# A minibinder for a bacterial peptidyl-prolyl cis-trans isomerase

Target, a bacterial peptidyl-prolyl cis-trans isomerase: MKTATIETNKGIITLELYDDKTPKTVANFEKLAGEAYYDGLKFHRVIEDFMIQGGCPKGDGTGGPGYTFEDEFHPDLKHDGPGVLSMANAGPNTNGSQFFITHVETSWLDGKHSVFGRVTEGQDVVNAIQQGDEIKKVTVSS

Starting binder: RNVIARHMIEALEEIEKGNYDKALEIMKEGVKENPALAEIYLSPQFSYMFPPEVIEKLRRYLQ

A model of the two together, with the target as the first chain:
């Protein structure tokens, strides 16, 4: 099991990453975090009672790391409550760098967005994030 | 009683049944109840789950 921390201007979000069930997606997230890819990026899309979304280098939802990779769905991983970490995309097999964390259950996204982790501490920070808030640092550890 | 989830699920269920006009009406009602649904329905990240013709009709309605 791997752990991630997302340090924000509103506090720290601690997450478990499902590196056993979603190894490709977790490896991509870990690689980008290790390159400081997310440092200084913003939560560019925040929708009350839905989710917070970040990880776009352009800050407008159109950016990514210069590549895309396939969806990684697991039958045990669902958008079944708050604190689900999942990949944003623009349709099938278009995962890049952008991710979102849920405020609430978003089960209608199951099978459409790759769930790859969950919040273990700091859901209150997730819930306090507003559009334009900053990702200061993302760290992945074993 | 997540308003977003309820309207999304109901609209998608009508799409599955082929009831595009009914799905569009659910989507319009949802936007009235929570305007954030307009951004969700029209966002590239989520709009691909709906037929393009339904999304275009919603876009024109909201202009």

All structures and binding changes here are computed predictions, and none has been checked by experiment.

## The faces toward target W108 and R45

Q: The first mutant combines M8D, L12S, F46M and M49V. In the binder's first helix, M8 rests on target W108 and L12 grazes it. In its loop, F46 lies against target F50 and L109, and M49 against target L109 and K112. What happens?

A: The predicted effect is strongly negative, and the starting binder remains the current lead. No reliable bound arrangement emerges. Stripping nonpolar surface from a hydrophobic contact is a likely cause, though no single swap can be blamed.

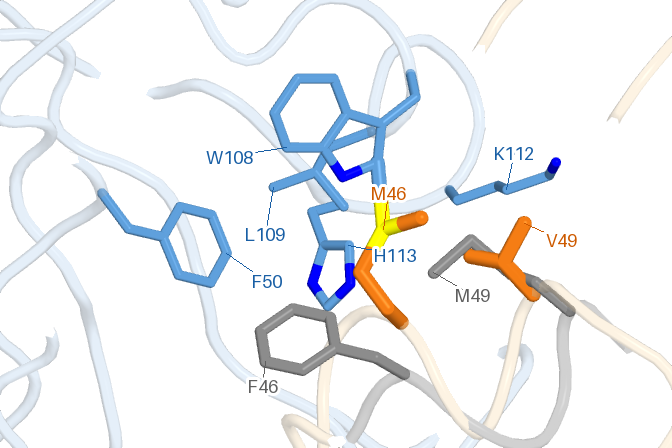
Binder swaps F46M and M49V near target F50, W108, L109 and K112, with old side chains gray, new ones orange and target residues blue. Throughout, dashed lines are the polar contacts of just the one model drawn; some don't hold up in repeat predictions, and the text doesn't count them.

Q: Binder E39 forms a salt bridge with target R45 and touches target I47. Binder Y48 lies on target G91 and P92 and hydrogen-bonds to the target's K112 backbone. How does E39L with Y48F fare?

A: It scores below the current lead and is dropped. Its placement is uncertain, but leucine cannot form the salt bridge and phenylalanine lacks the hydroxyl, so either loss could matter.

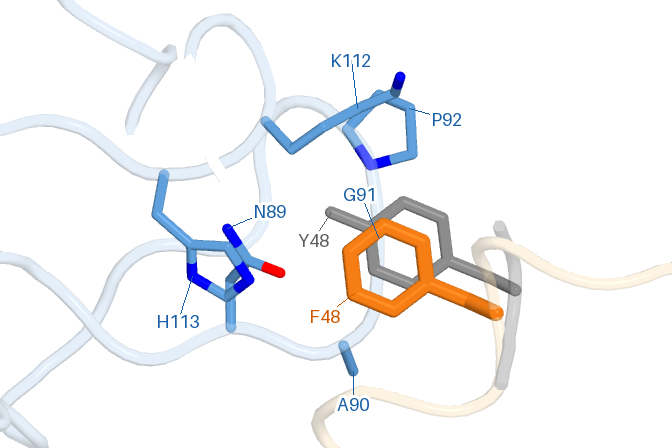
Binder swap Y48F beside target G91, P92 and K112.

Q: Binder L12 only brushes target W108, while I40, in the binder's third helix, sits against target I47 and F50. What do L12F and I40L do together?

A: The mutant scores far below the current lead, with no dependable model of the complex. Both positions stay hydrophobic, which suggests a problem of shape: added bulk at 12, altered branching at 40, or both.

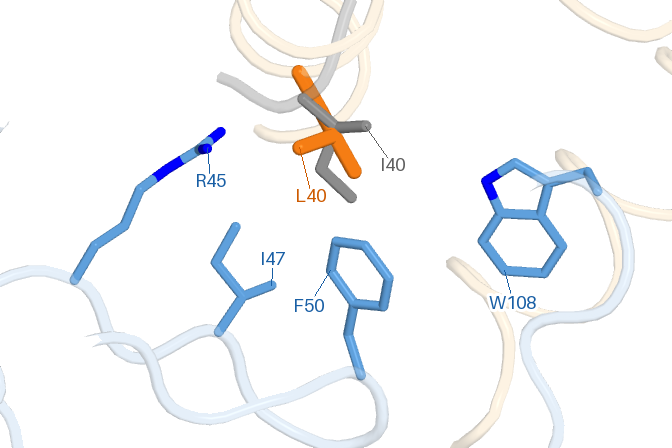
Binder swap I40L among target R45, I47, F50 and W108.

Q: Binder Q45 hydrogen-bonds to target R45 and, through its backbone, to target H113. What follows from Q45V, paired with L12M at the edge of target W108?

A: The predicted effect is negative. Binder M12 now settles against target W108, but V45 merely skims target R45, N89 and H113. The lost hydrogen bonds probably outweigh the added packing.

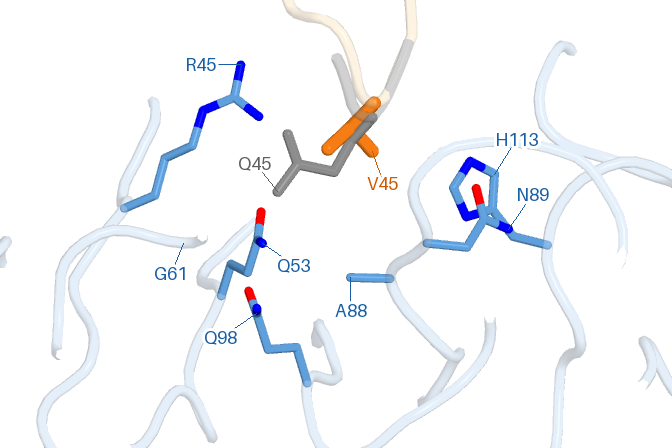
Binder swap Q45V near target R45, Q53, N89 and H113.

Q: Binder M8 contacts target W108, and A36 lightly touches target I47. Binder E39 and S43 hold target R45 by a salt bridge and a hydrogen bond, respectively. What is the effect of M8T, A36I, E39Q and S43Q?

A: It is predicted to be strongly negative, and the binder cannot be placed reliably. Disturbing the partners of target R45 may contribute, as may shortening the side chain over target W108.

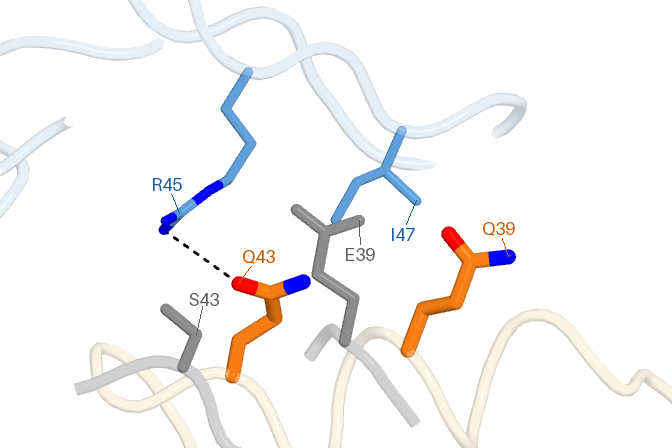
Binder swaps S43Q and E39Q beside target R45 and I47.

## The rim around target W108 and the binder's third helix

Q: Binder A5 rests on target W108, and binder M49 on target L109 and K112. How does the mutant with A5N and M49Q compare?

A: It scores above the current lead and replaces it, so both swaps carry forward. Binder N5 hydrogen-bonds to target W108 and the target's E105 backbone. Binder Q49 hydrogen-bonds to the backbone of target W108 and lies against target K112. The amides seem to satisfy polar groups around the hydrophobic patch, although their separate contributions are unknown.

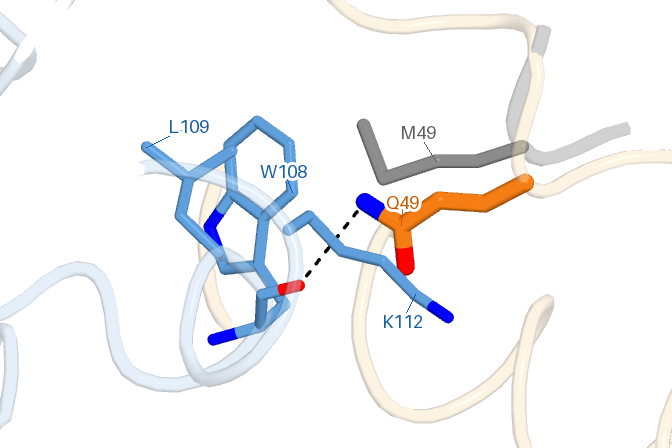
Binder swap M49Q next to target W108, L109 and K112.

Q: Binder Q49 now reaches the target's W108 backbone and K112. What does Q49L do alone?

A: The predicted effect is large and negative, so Q49 stays. No trustworthy complex is obtained. Leucine's side chain cannot make the hydrogen bond, which may matter in this particular sequence.

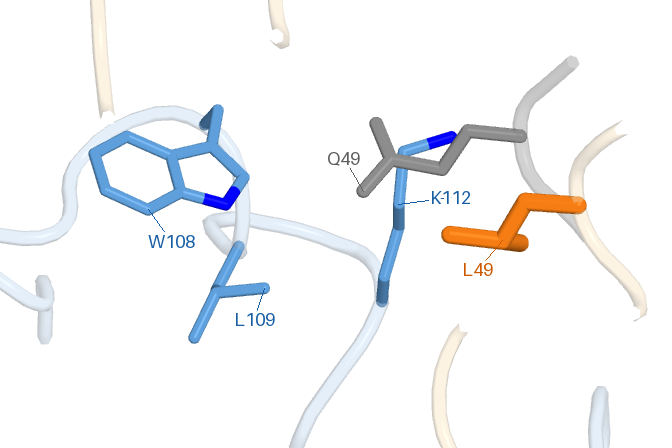
Binder swap Q49L next to target W108, L109 and K112.

Q: Binder Y41, in the third helix, has no lasting contact with the target. What comes of Y41F?

A: This mutant falls far below the current lead and has no convincing bound position. Interface contacts do not explain the result. The hydroxyl might support the binder's own fold.

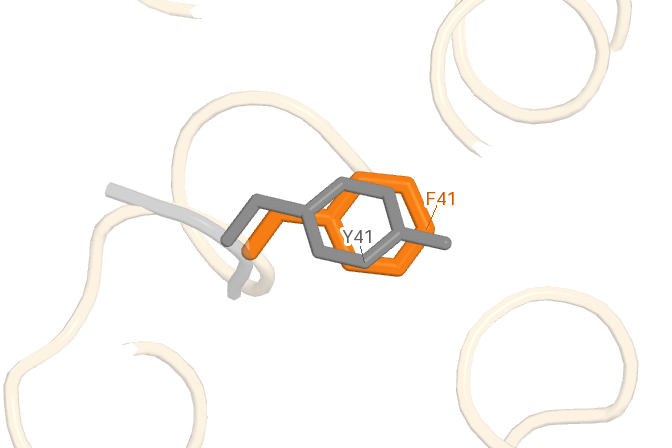
Binder swap Y41F overlaid on the earlier design's pose, with no target residue close enough to draw.

## Around target R45, D49 and F50

Q: Binder E39 pairs with target R45 and touches target I47, while S43 hydrogen-bonds to the same arginine. How do E39R and S43V fare?

A: Together they score far below the current lead, leaving the complex unresolved. A plausible reading is that target R45 now faces a like charge while also losing a hydroxyl partner.

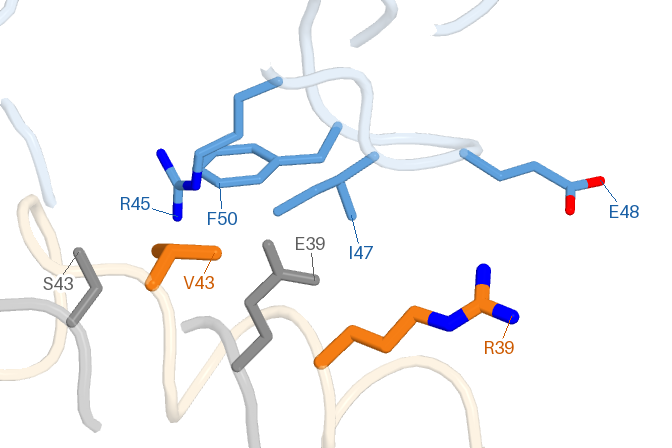
Binder swaps S43V and E39R near target R45, I47, E48 and F50.

Q: In the current lead, binder F46 nestles among target F50, W108, L109 and H113. What happens with F46Y?

A: The predicted effect is strongly negative, and the binder's position becomes uncertain. The only addition is a hydroxyl, so this largely nonpolar pocket probably lacks either the room or a hydrogen-bond partner for it.

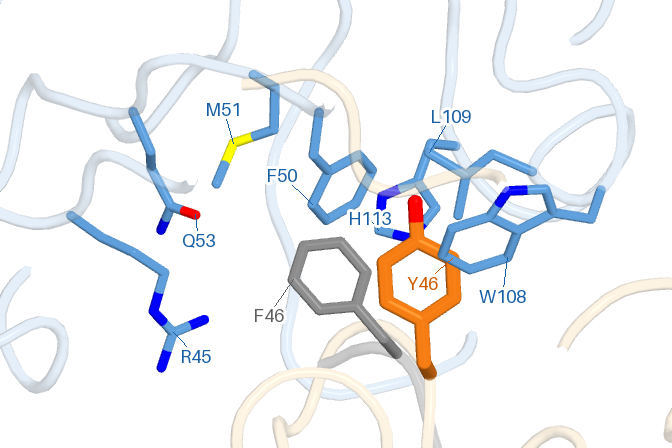
Binder swap F46Y overlaid on the earlier design's pose, among target F50, W108, L109 and H113.

Q: Binder N2, just ahead of the first helix, hydrogen-bonds to the backbone of target D49. What does N2L do?

A: It scores far below the current lead and yields no reliable complex. The amide may help anchor this end of the binder in a way that leucine cannot.

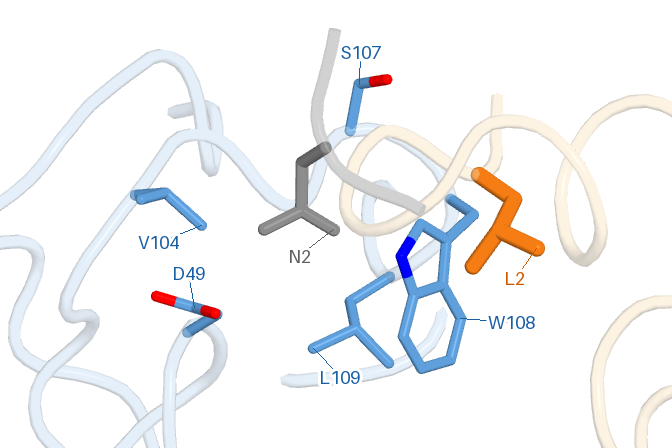
Binder swap N2L overlaid on the earlier design's pose, near target D49, V104 and W108.

Q: Binder E33, in the second helix, makes no persistent target contact, and binder Q45 hydrogen-bonds to target Q53 in the current lead. What about E33K with Q45D?

A: The predicted effect is roughly neutral, and neither swap is kept. Binder K33 also lacks a persistent contact. Binder D45 keeps the bond to target Q53, adding a salt bridge to target R45 and a backbone hydrogen bond to target H113. The cost of drawing a charge out of water, or an effect of E33K, may offset these gains.

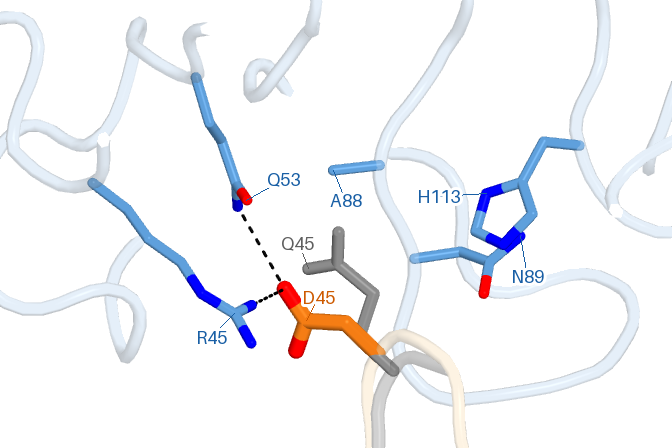
Binder swap Q45D near target R45, Q53 and H113.

Q: Binder I40 fits against target I47, F50 and W108. How does I40V compare?

A: It lands far below the current lead, without a dependable bound model. Valine is just one carbon smaller, so this hydrophobic patch appears to need the full reach of isoleucine.

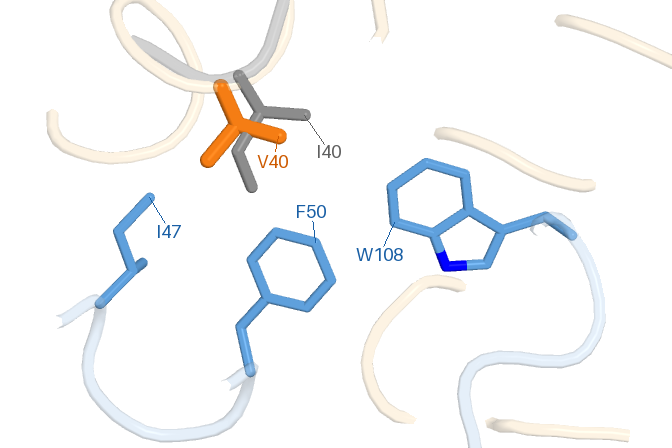
Binder swap I40V overlaid on the earlier design's pose, beside target I47, F50 and W108.

## The binder loop facing target N89 and K112

Q: Binder L12 grazes target W108. Binder Y48 lies on target G91, P92 and K112 and hydrogen-bonds to that lysine's backbone. What do L12N and Y48F do?

A: The predicted effect is negative. Binder N12 makes no lasting contact, and F48 keeps the packing but loses the hydrogen bond. Binder Q49 also loses its bond to the target's W108 backbone. Both mutants containing Y48F score lower, hinting that a polar group on this ring helps, but neither isolates the swap.

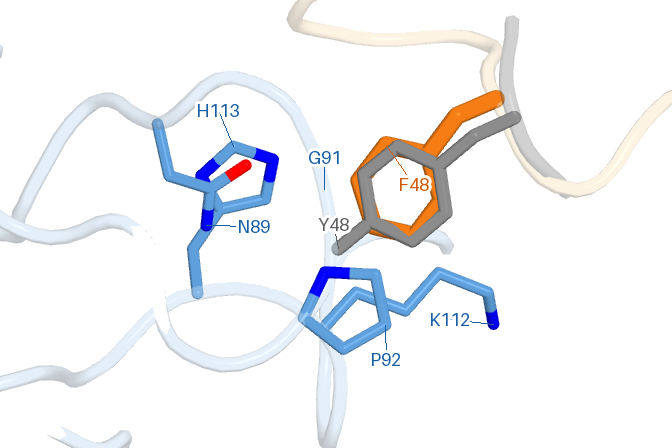
Binder swap Y48F beside target N89, G91, P92 and K112.

Q: Starting from those same contacts of binder Y48 with target G91, P92 and K112, what does Y48W do?

A: The predicted effect is positive, and this mutant becomes the current lead. Binder W48 keeps the packing, extends it to target A90, and hydrogen-bonds to target N89 in place of the K112 backbone. Elsewhere, binder L12 closes onto target W108 and binder Q45 bonds to the target's G61 backbone. The indole likely suits this surface because it combines a broad face with a hydrogen-bond donor.

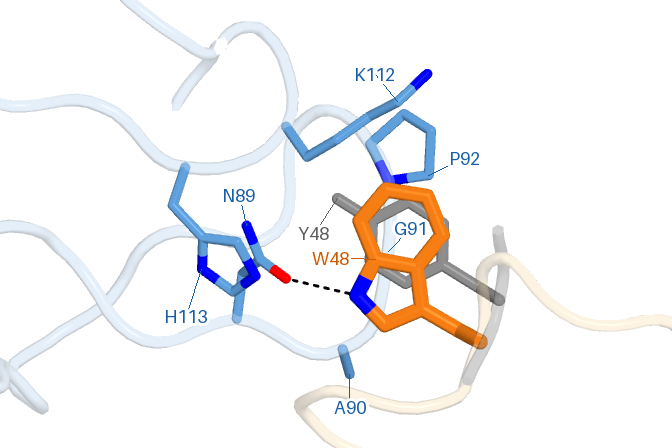
Binder swap Y48W beside target N89, A90, G91, P92 and K112.

Q: Binder I40 still contacts target I47, F50 and W108, while Q49 bonds to the target's W108 backbone and touches target K112. How do I40V and Q49L fare together?

A: The mutant scores far below the current lead. The binder shifts, leaving V40 without steady contact and L49 just brushing target L109. Binder N2 and N5 lose the contacts they make in the current lead with target E105, T106 and S107. Each swap has already scored poorly alone, so either could contribute.

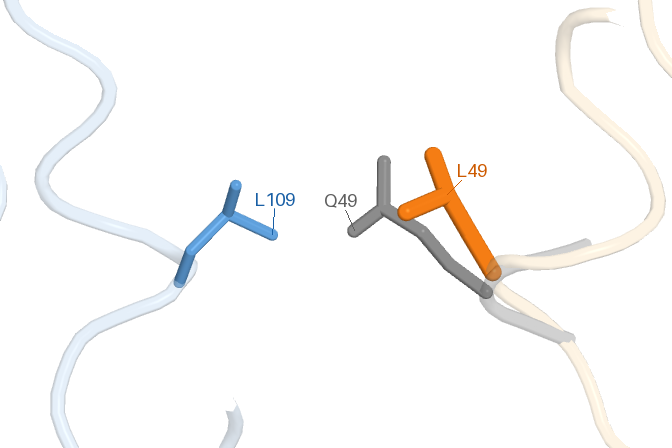
Binder swap Q49L near target L109, with the old binder overlaid on the new pose.

Q: Binder V3 and I26 have no steady target contacts. Binder Q45 hydrogen-bonds to target R45 and the G61 backbone and touches target N89, while binder Q49 engages the target's W108 backbone and K112. What results from V3I, I26V, Q45D and Q49L?

A: This mutant scores above the current lead, and all four swaps are kept. Binder I3 and V26 still make no steady contact. Binder D45 forms a salt bridge with target R45, a hydrogen bond to target Q53 and a backbone hydrogen bond to target H113. Binder L49 rests on target W108 and K112. Binder N2 returns from the target's E105 backbone to that of D49, and N5 trades target T106 and S107 for bonds to E105 and W108.

Q45D was part of a neutral mutant and Q49L scored poorly twice, so their value probably depends on the surrounding sequence. No single swap can take the credit.

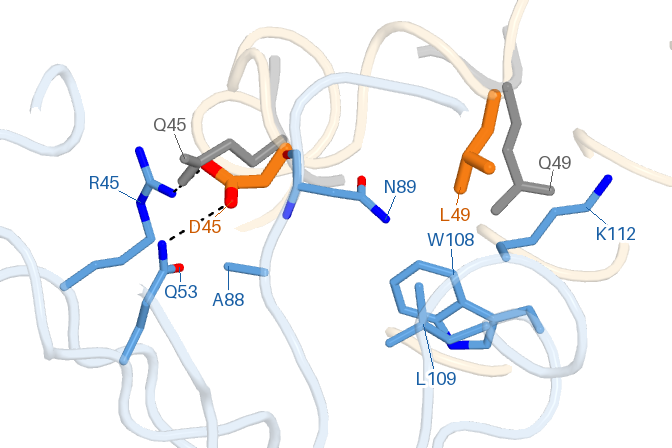
Binder swaps Q45D and Q49L near target R45, Q53, W108 and K112.

## The whole interface

The best design carries V3I, A5N, I26V, Q45D, Y48W and M49L, and its predicted binding is far above that of the start, with a confidently modelled interface.

Best design: RNIINRHMIEALEEIEKGNYDKALEVMKEGVKENPALAEIYLSPDFSWLFPPEVIEKLRRYLQ

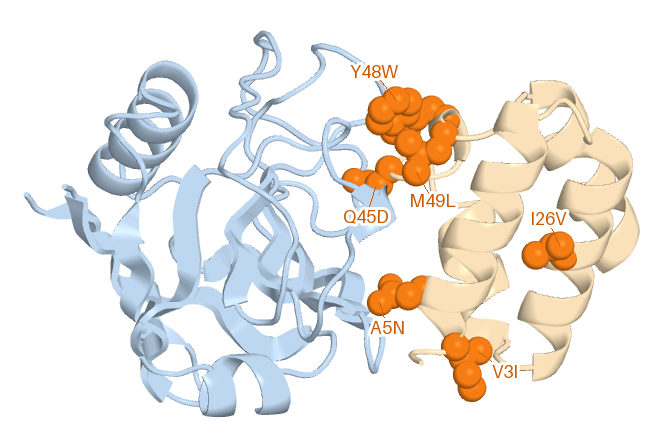
The final complex, with the target pale blue, the binder pale orange and side chains that differ from the start as orange spheres.

The predictions favor a closely fitted hydrophobic center. Binder M8, I9 and L12 cover target W108, isoleucine at binder position 40 meets target I47 and F50, and phenylalanine at 46 sits among target F50, L109 and H113. Tryptophan is preferred at binder position 48, where it spans target A90 to P92 and bonds to target N89.

Around that center, they favor polar partners: binder E39, S43 and D45 for target R45, and asparagines at binder positions 2 and 5 for the target's backbone. Binder position 49 depends on context, with leucine favored over glutamine only in the company of V3I, I26V and Q45D.

On the binder, the predictions argue against shortening I40, adding a hydroxyl to F46, replacing N2 with leucine, or removing the hydroxyl of Y41 despite its lack of steady target contact. More tentatively, since these swaps come in combinations, they disfavor small polar residues at 8 and 12, phenylalanine at 48, valine at 45, and giving up the acid at 39 or the serine at 43.